Mutating a minibinder against a SWIM-type domain-containing protein

The target is a SWIM-type domain-containing protein from a Thermoprotei archaeon.

Target sequence: MTNIISLSKRKRLRKAARMLIKDKIPFEVLSEIGISNDELWLLFDAIDYLKEKFPNKSASWYERSVYRFITKSVRKVGKNKWIVRGLRELDDYYDSYTVIFNEHKKKYYCDCFYTLYGQVRQRRVCSHIGSVIIYNQYEKQLKVIKE

Starting binder sequence: SKEEEERQELIEFIKHLMKKTQEAKEKNERLTEEAKRKRDNTKSGELREYYQAFINFLKQLVKNAERNYELLKRKLKEAQ

Folding the sequences together gives this model.
Amino acid sequence: MTNIISLSKRKRLRKAARMLIKDKIPFEVLSEIGISNDELWLLFDAIDYLKEKFPNKSASWYERSVYRFITKSVRKVGKNKWIVRGLRELDDYYDSYTVIFNEHKKKYYCDCFYTLYGQVRQRRVCSHIGSVIIYNQYEKQLKVIKE
Amino acid sequence: SKEEEERQELIEFIKHLMKKTQEAKEKNERLTEEAKRKRDNTKSGELREYYQAFINFLKQLVKNAERNYELLKRKLKEAQ
Repeated sequence: MTNIISLSKRKRLRKAARMLIKDKIPFEVLSEIGISNDELWLLFDAIDYLKEKFPNKSASWYERSVYRFITKSVRKVGKNKWIVRGLRELDDYYDSYTVIFNEHKKKYYCDCFYTLYGQVRQRRVCSHIGSVIIYNQYEKQLKVIKE
Repeated sequence: SKEEEERQELIEFIKHLMKKTQEAKEKNERLTEEAKRKRDNTKSGELREYYQAFINFLKQLVKNAERNYELLKRKLKEAQ
């Protein structure tokens, strides 16, 4: 359908992501991020969780992770598998990325680290993975509250 | 057992959420008082209306946190 976000909306949502990682309420654009008033604190808690899990990431990394979430770019497609939409404004090369969780190693993997030779080149945690972690924590909280 | 482990994990997660709900309430109460002071010190009618809308929103968040705390308290009793 229409997954394309206008330039002005992209700017407002980037500002909202910056506010959210600073623990500030982006009141003026709340309707655009599709989170009800009752659910906003769940997003703040999920962001705190991400920061606790990866405390040494840059502000930009947290902002990109949050931006991917509030633009609804994360979709769960299996028990341990998610699709993250590629976003040109974040310099993504592909239209989508696959994130998996390996239960044996207790680690997330994203295919953005593969090269043309099909090898994993880096072990760093990308903002695609960051957004999946926010998504999972947010959804886990919703499940407890709504069920 | 595995079922008992899952139940205990759920209990601890609910307790975590109850703590976070109280922290959210307290934060929003402080923000409400700050927004009231900003409203009262503003000359612009348009800006005063903005602060009043934000105050009303924050008050709703406080009520939501209170409701969520009570809901989580019931869920905690059910899990125990």

All structures and effects on binding described here are computed, and none has been tested by experiment.

With F57Y and L72I, the binder is predicted to grip the target far worse, and the variant cannot be placed on it with confidence. In the parent sequence, Phe57 of the second helix lies against the target's Ile25, Phe27, Leu30 and Asn37, while Leu72, further along that helix, only grazes target Val144. A hydroxyl may be hard to accommodate in the mostly nonpolar patch around position 57, but the two mutations cannot be judged separately.

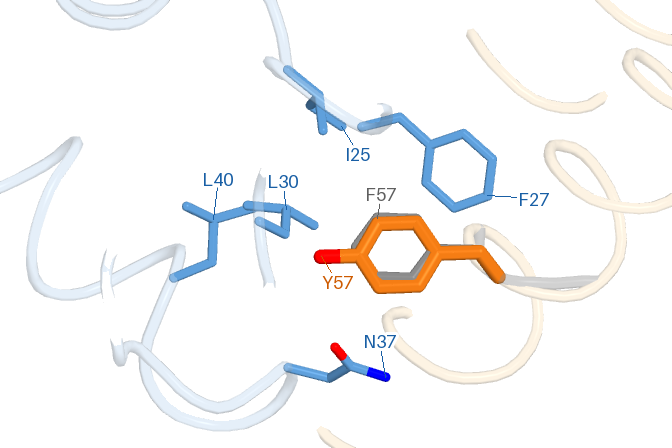
F57Y, laid onto the parent's pose near target Ile25, Phe27, Leu30, Asn37 and Leu40, with the old side chain gray, the new one orange and target residues blue. The close-ups each come from a single predicted structure, whose polar contacts are dashed; the discussion ignores those that don't recur across predictions.

For the Y50H variant, the prediction is that it binds worse than the parent. The binder's Tyr50, in the second helix, rests against target Phe27 and Glu28, and with histidine there no reliable pose emerges. The smaller, more polar ring probably covers the target's phenylalanine less well.

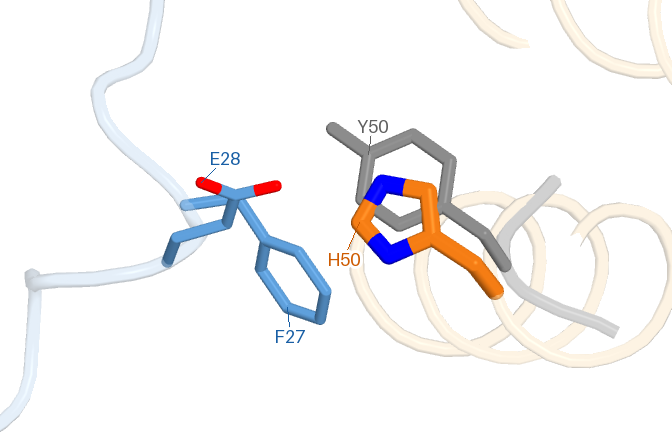
Y50H beside target Phe27 and Glu28.

The binder is next altered by A53V and F54V. Its predicted grip is much loosened, and its position on the target becomes uncertain. Ala53 and Phe54 are neighbors in the second helix, and both contact target Phe27 in the parent. Valine adds bulk at one site, removes an aromatic ring at the other and is a poor helix former at both, so any of these could contribute.

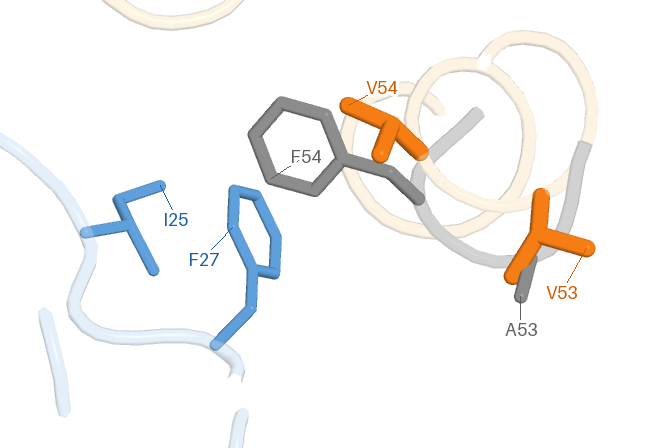
A53V and F54V near target Ile25 and Phe27.

H16Y has essentially no effect on predicted binding. His16, in the binder's first helix, just brushes target Asp45, whereas tyrosine leans against it and forms a hydrogen bond. The binder's Lys20 also gains contact with target Trp41. These additions bring no clear benefit, perhaps because water already satisfies the aspartate, and the parent sequence is kept.

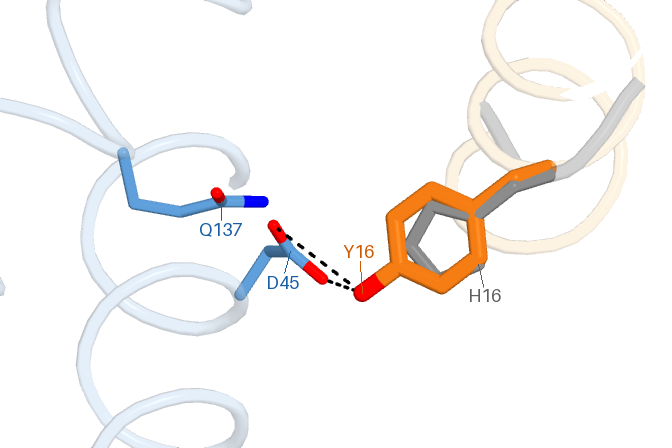
H16Y with target Asp45 and Gln137.

What L72E does to modeled binding, relative to the parent, is reduce it sharply, leaving no dependable pose. The binder's Leu72 makes only slight contact with target Val144, so lost contact alone hardly explains the result. A charge may be unwelcome beside this nonpolar part of the target, or the leucine may help hold the binder's own helices together.

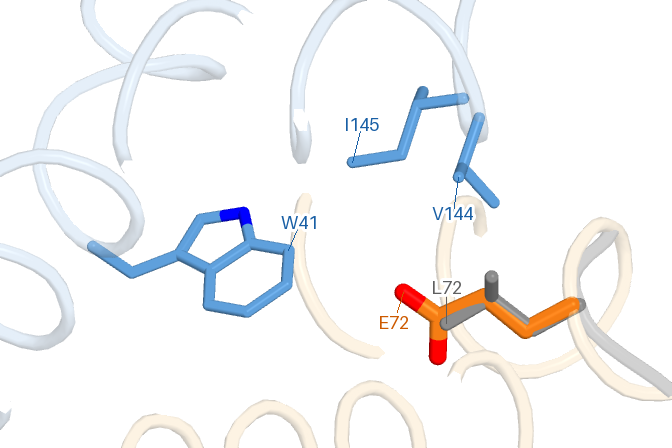
L72E, laid onto the parent's pose near target Trp41, Val144 and Ile145.

Predicted affinity following L17V and F54M decreases greatly, and the model finds no convincing placement. Leu17, in the binder's first helix, normally meets target Trp41, Gln141 and Val144, and Phe54 meets target Phe27. The shorter valine may fail to reach its partners, and methionine lacks a flat ring to set against Phe27. How the loss divides between them is unknown.

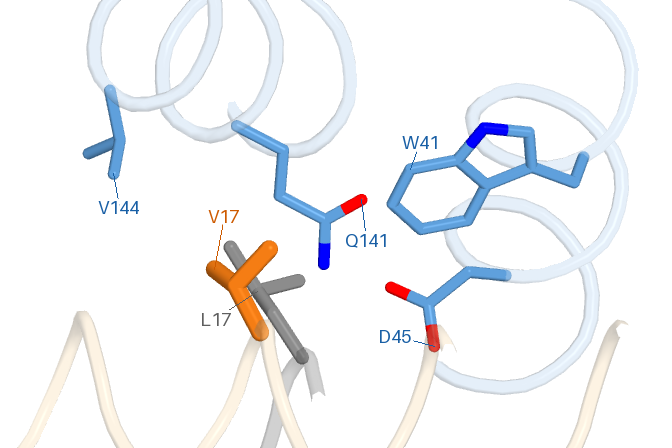
L17V among target Trp41, Asp45, Gln141 and Val144.

With K75H, the binder is expected to hold the target far less well, and its pose is unresolved. Lys75, near the end of the binder's second helix, lies along target Val144 and Ile145 and hydrogen bonds to the backbone of Val144 and Glu147. Lysine offers both a long nonpolar stem and a charged tip, and the shorter, mostly neutral histidine probably cannot do both jobs.

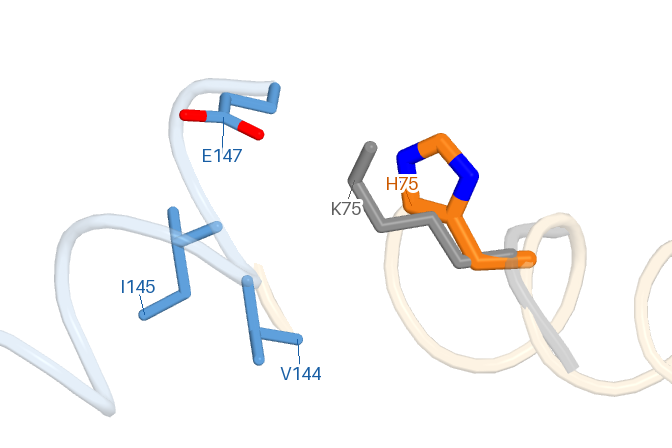
K75H, laid onto the parent's pose beside target Val144, Ile145 and Glu147.

As for the variant with F13Y and K75W, it is predicted to bind far worse, again without a trustworthy pose. Phe13, in the binder's first helix, sits against target Lys140, Gln141 and Val144, where tyrosine would have to fit an extra hydroxyl. Tryptophan removes the charged, flexible tip at position 75. Since histidine alone is so costly there, losing the lysine could be explanation enough, and the effect of Tyr13 remains open.

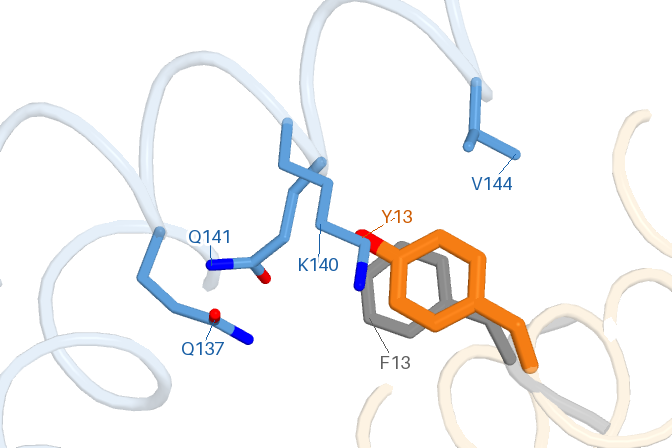
F13Y, laid onto the parent's pose near target Gln137, Lys140, Gln141 and Val144.

The binder is altered by F54Q alone. Its modeled grip is thereby loosened, and no clear binding arrangement is found. A polar amide replaces the ring that contacts target Phe27. Together with the valine and methionine variants, this suggests that binder position 54 is best served by an aromatic side chain.

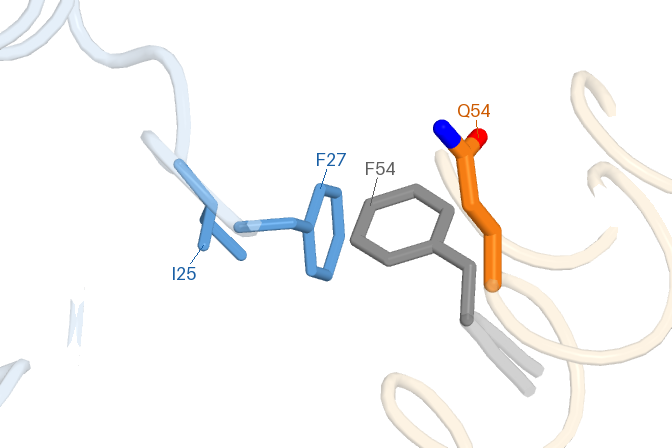
F54Q near target Ile25 and Phe27.

N28Y and Y50W together greatly improve predicted binding. Asn28, in the binder's first helix, scarcely reaches target Ile25, whereas Tyr28 settles against it. Trp50 keeps the contacts with target Phe27 and Glu28 and adds a hydrogen bond to Glu28. Larger aromatic side chains plausibly cover more of this nonpolar stretch of target loop, though neither mutation can be credited alone. Both are carried into the new parent sequence.

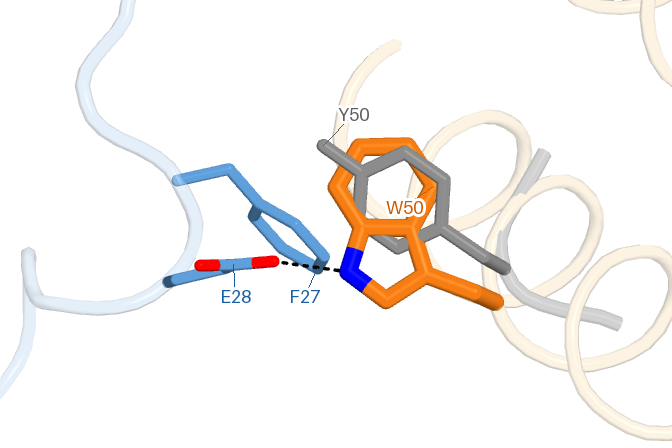
Y50W beside target Phe27 and Glu28.

What K19R and N68H do to computed binding is improve it. Position 19, in the binder's first helix, has no lasting target contact as either lysine or arginine. In the second helix, Asn68 hydrogen bonds to target Asp38, while His68 bonds to the Asp38 backbone and to Trp41, and nestles against Asp38, Trp41 and Ile145. The binder's Ala24 also comes to touch Trp41. A ring that can also hydrogen bond is the likelier source of the gain, although it is not tested alone. Both mutations join the parent sequence.

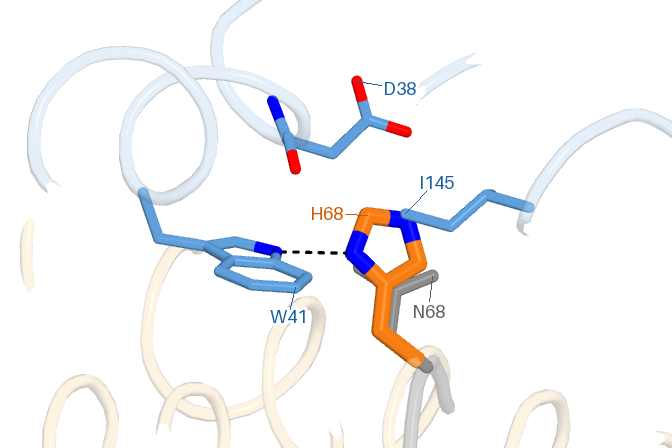
N68H among target Asp38, Trp41 and Ile145.

With the updated parent as reference, predicted affinity following W50Y and H68Y falls steeply. The restored Tyr50 still touches target Phe27 but loses the contact and hydrogen bond with Glu28. Tyr68 stays against target Asp38, Trp41 and Ile145 but makes neither of histidine's hydrogen bonds, and the binder's Phe57 slips off target Ile25. Ring nitrogens may matter at one or both mutated sites, so Trp50 and His68 stay.

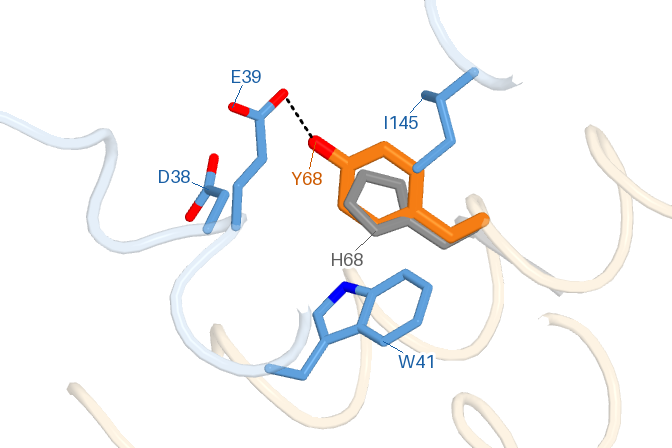
H68Y near target Asp38, Glu39, Trp41 and Ile145.

With I14L and K27A, the binder is modeled as gripping far worse, with no settled pose. Both sites are in its first helix. Ile14 is only marginally in contact with target Val144, but Lys27 forms a salt bridge with target Asp23 and a hydrogen bond to its backbone. Alanine can make neither, which is the more obvious explanation, though leucine could also disturb the fit between the binder's helices.

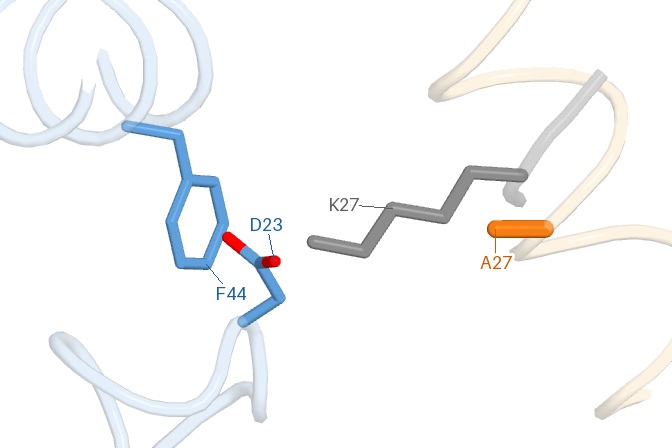
K27A near target Asp23 and Phe44.

For the T21V variant, the prediction is that it binds better. Threonine and valine at this site in the first helix both contact target Trp41, and exchanging a hydroxyl for a methyl probably suits the tryptophan's nonpolar face. The binder's His16 gains contact with target Asp45, while its Leu61 and His68 ease away from target Asn37 and Asp38, respectively. Val21 becomes part of the parent sequence.

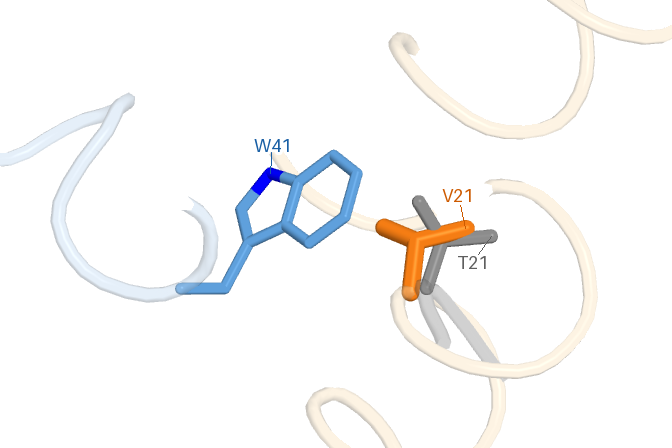
T21V beside target Trp41.

The binder is altered by L10R and L61I. Its computed grip is thereby loosened a great deal. Leu10, in the first helix, only skims target Val144, and arginine there forms a salt bridge with target Glu147. Leu61, in the second helix, lightly touches target Ile25, Asn37 and Leu40, and isoleucine retains only the faint contacts with Asn37 and Leu40. Meanwhile the binder's Leu17 and Lys20 lose target Trp41, and His16 loses Asp45. The first helix seems to shift, at a cost that the new salt bridge does not repay.

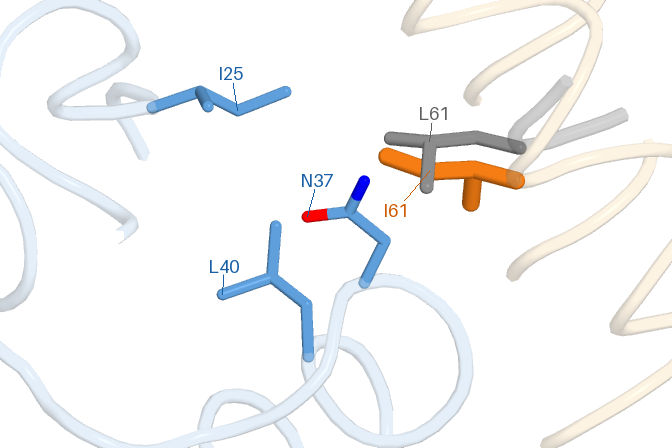
L61I near target Ile25, Asn37 and Leu40.

F57N greatly weakens predicted binding. The binder's Phe57 spans target Ile25, Phe27, Leu30 and Asn37, but asparagine reaches only Phe27. The binder's Leu58 and Leu61 move onto Phe27, and Leu61 also onto Asn37, while Trp50 loses Phe27, His16 loses Asp45 and Lys75 loses its bond to the Val144 backbone. Changes this widespread suggest that the large nonpolar ring helps seat the whole binder.

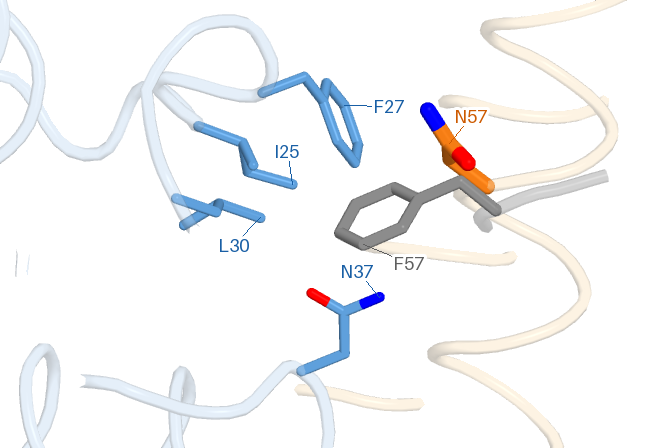
F57N among target Ile25, Phe27, Leu30 and Asn37.

What F13L and K20R do to modeled binding is essentially nothing. The binder's Leu13 keeps target Lys140 and Val144 but gives up Gln141. Arg20, like lysine, lies against target Trp41 and Asp45 and pairs with Asp48, and it adds a salt bridge to Asp45. The binder's Leu72 also gains target Ile145. Both mutations may be harmless, or a small loss may cancel a small gain. The parent sequence is unchanged.

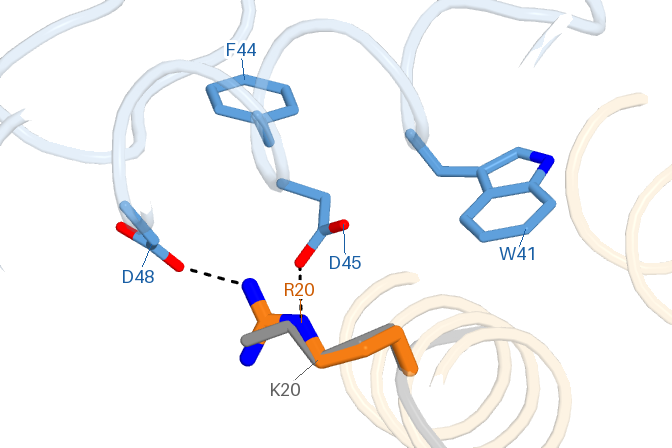
K20R with target Trp41, Phe44, Asp45 and Asp48.

Expected affinity following A53L and F57T drops far below that of the parent. The binder's Ala53 touches target Phe27, yet the larger leucine finds no stable contact. Thr57 retains only Phe27, and Trp50 loses that residue, just as in the asparagine variant. Renewed contacts from the binder's Leu61 to target Asn37 and from His68 to Asp38 do not compensate. Losing the ring at 57 could account for the drop, so the cost of Leu53 is uncertain.

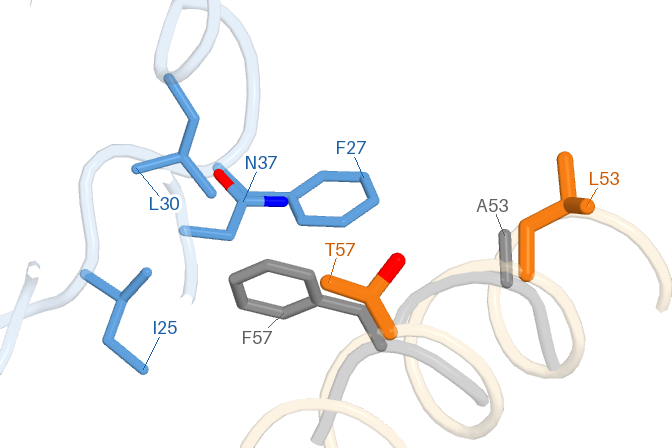
F57T and A53L near target Ile25, Phe27, Leu30 and Asn37.

With L61Y, the binder is predicted to grip far worse. Where leucine makes only glancing contacts, tyrosine presses against target Asn37, Leu40 and Trp41 and hydrogen bonds to the Trp41 backbone. The binder's His68 regains target Asp38, but its Ala24 loses Trp41. The added contacts do not explain the result, though the bulky ring may wedge the first helix away from the tryptophan.

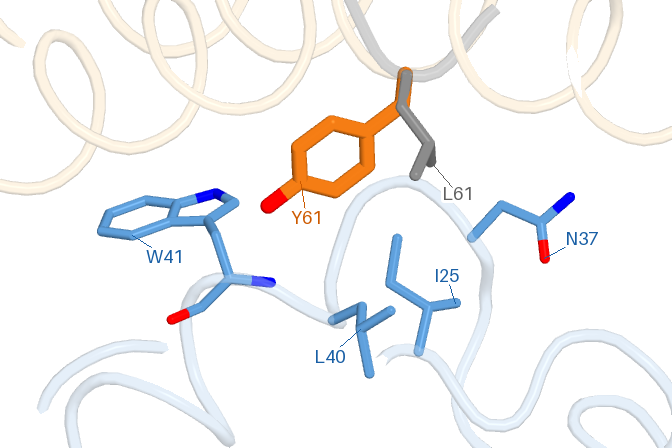
L61Y among target Ile25, Asn37, Leu40 and Trp41.

The best design overall is the parent sequence carrying K19R, T21V, N28Y, Y50W and N68H. It is predicted to bind far better than the starting binder, and its interface is modeled with confidence.

Final binder sequence: SKEEEERQELIEFIKHLMRKVQEAKEKYERLTEEAKRKRDNTKSGELREWYQAFINFLKQLVKNAERHYELLKRKLKEAQ

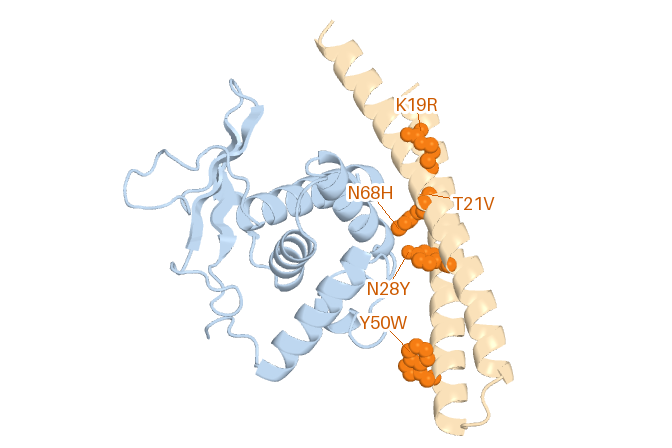
The whole final complex, with the target pale blue, the binder pale orange and the side chains that differ from the start as orange spheres.

Against this target, the predictions favor aromatic cover for the patch formed by its Ile25, Phe27 and Leu30. The binder supplies Phe57 and Phe54, with a small Ala53 beside them, and the jointly introduced Tyr28 and Trp50, the latter also hydrogen bonding to target Glu28. Around target Trp41, they favor nonpolar side chains, namely Leu17, Val21 and Ala24, along with a histidine at 68 that can both lie against the tryptophan and hydrogen bond to it. The binder's Phe13, Leu17 and Leu71 cover the target's helical stretch from Lys140 to Ile145, and leucine appears tolerable at 13, at least alongside Arg20.

Long, positive side chains suit the target's acidic residues in these models: Lys27 for Asp23, lysine or arginine at 20 for Asp45 and Asp48, and Lys75 for Glu147 and the nearby backbone. The predictions argue against smaller polar residues at binder positions 50, 54 and 57, a ring in place of Lys75, a bulky tyrosine at 61 and a negative charge at 72. They also give little reason to pursue an extra hydrogen bond or salt bridge for its own sake, especially when it comes at the expense of contacts with target Trp41.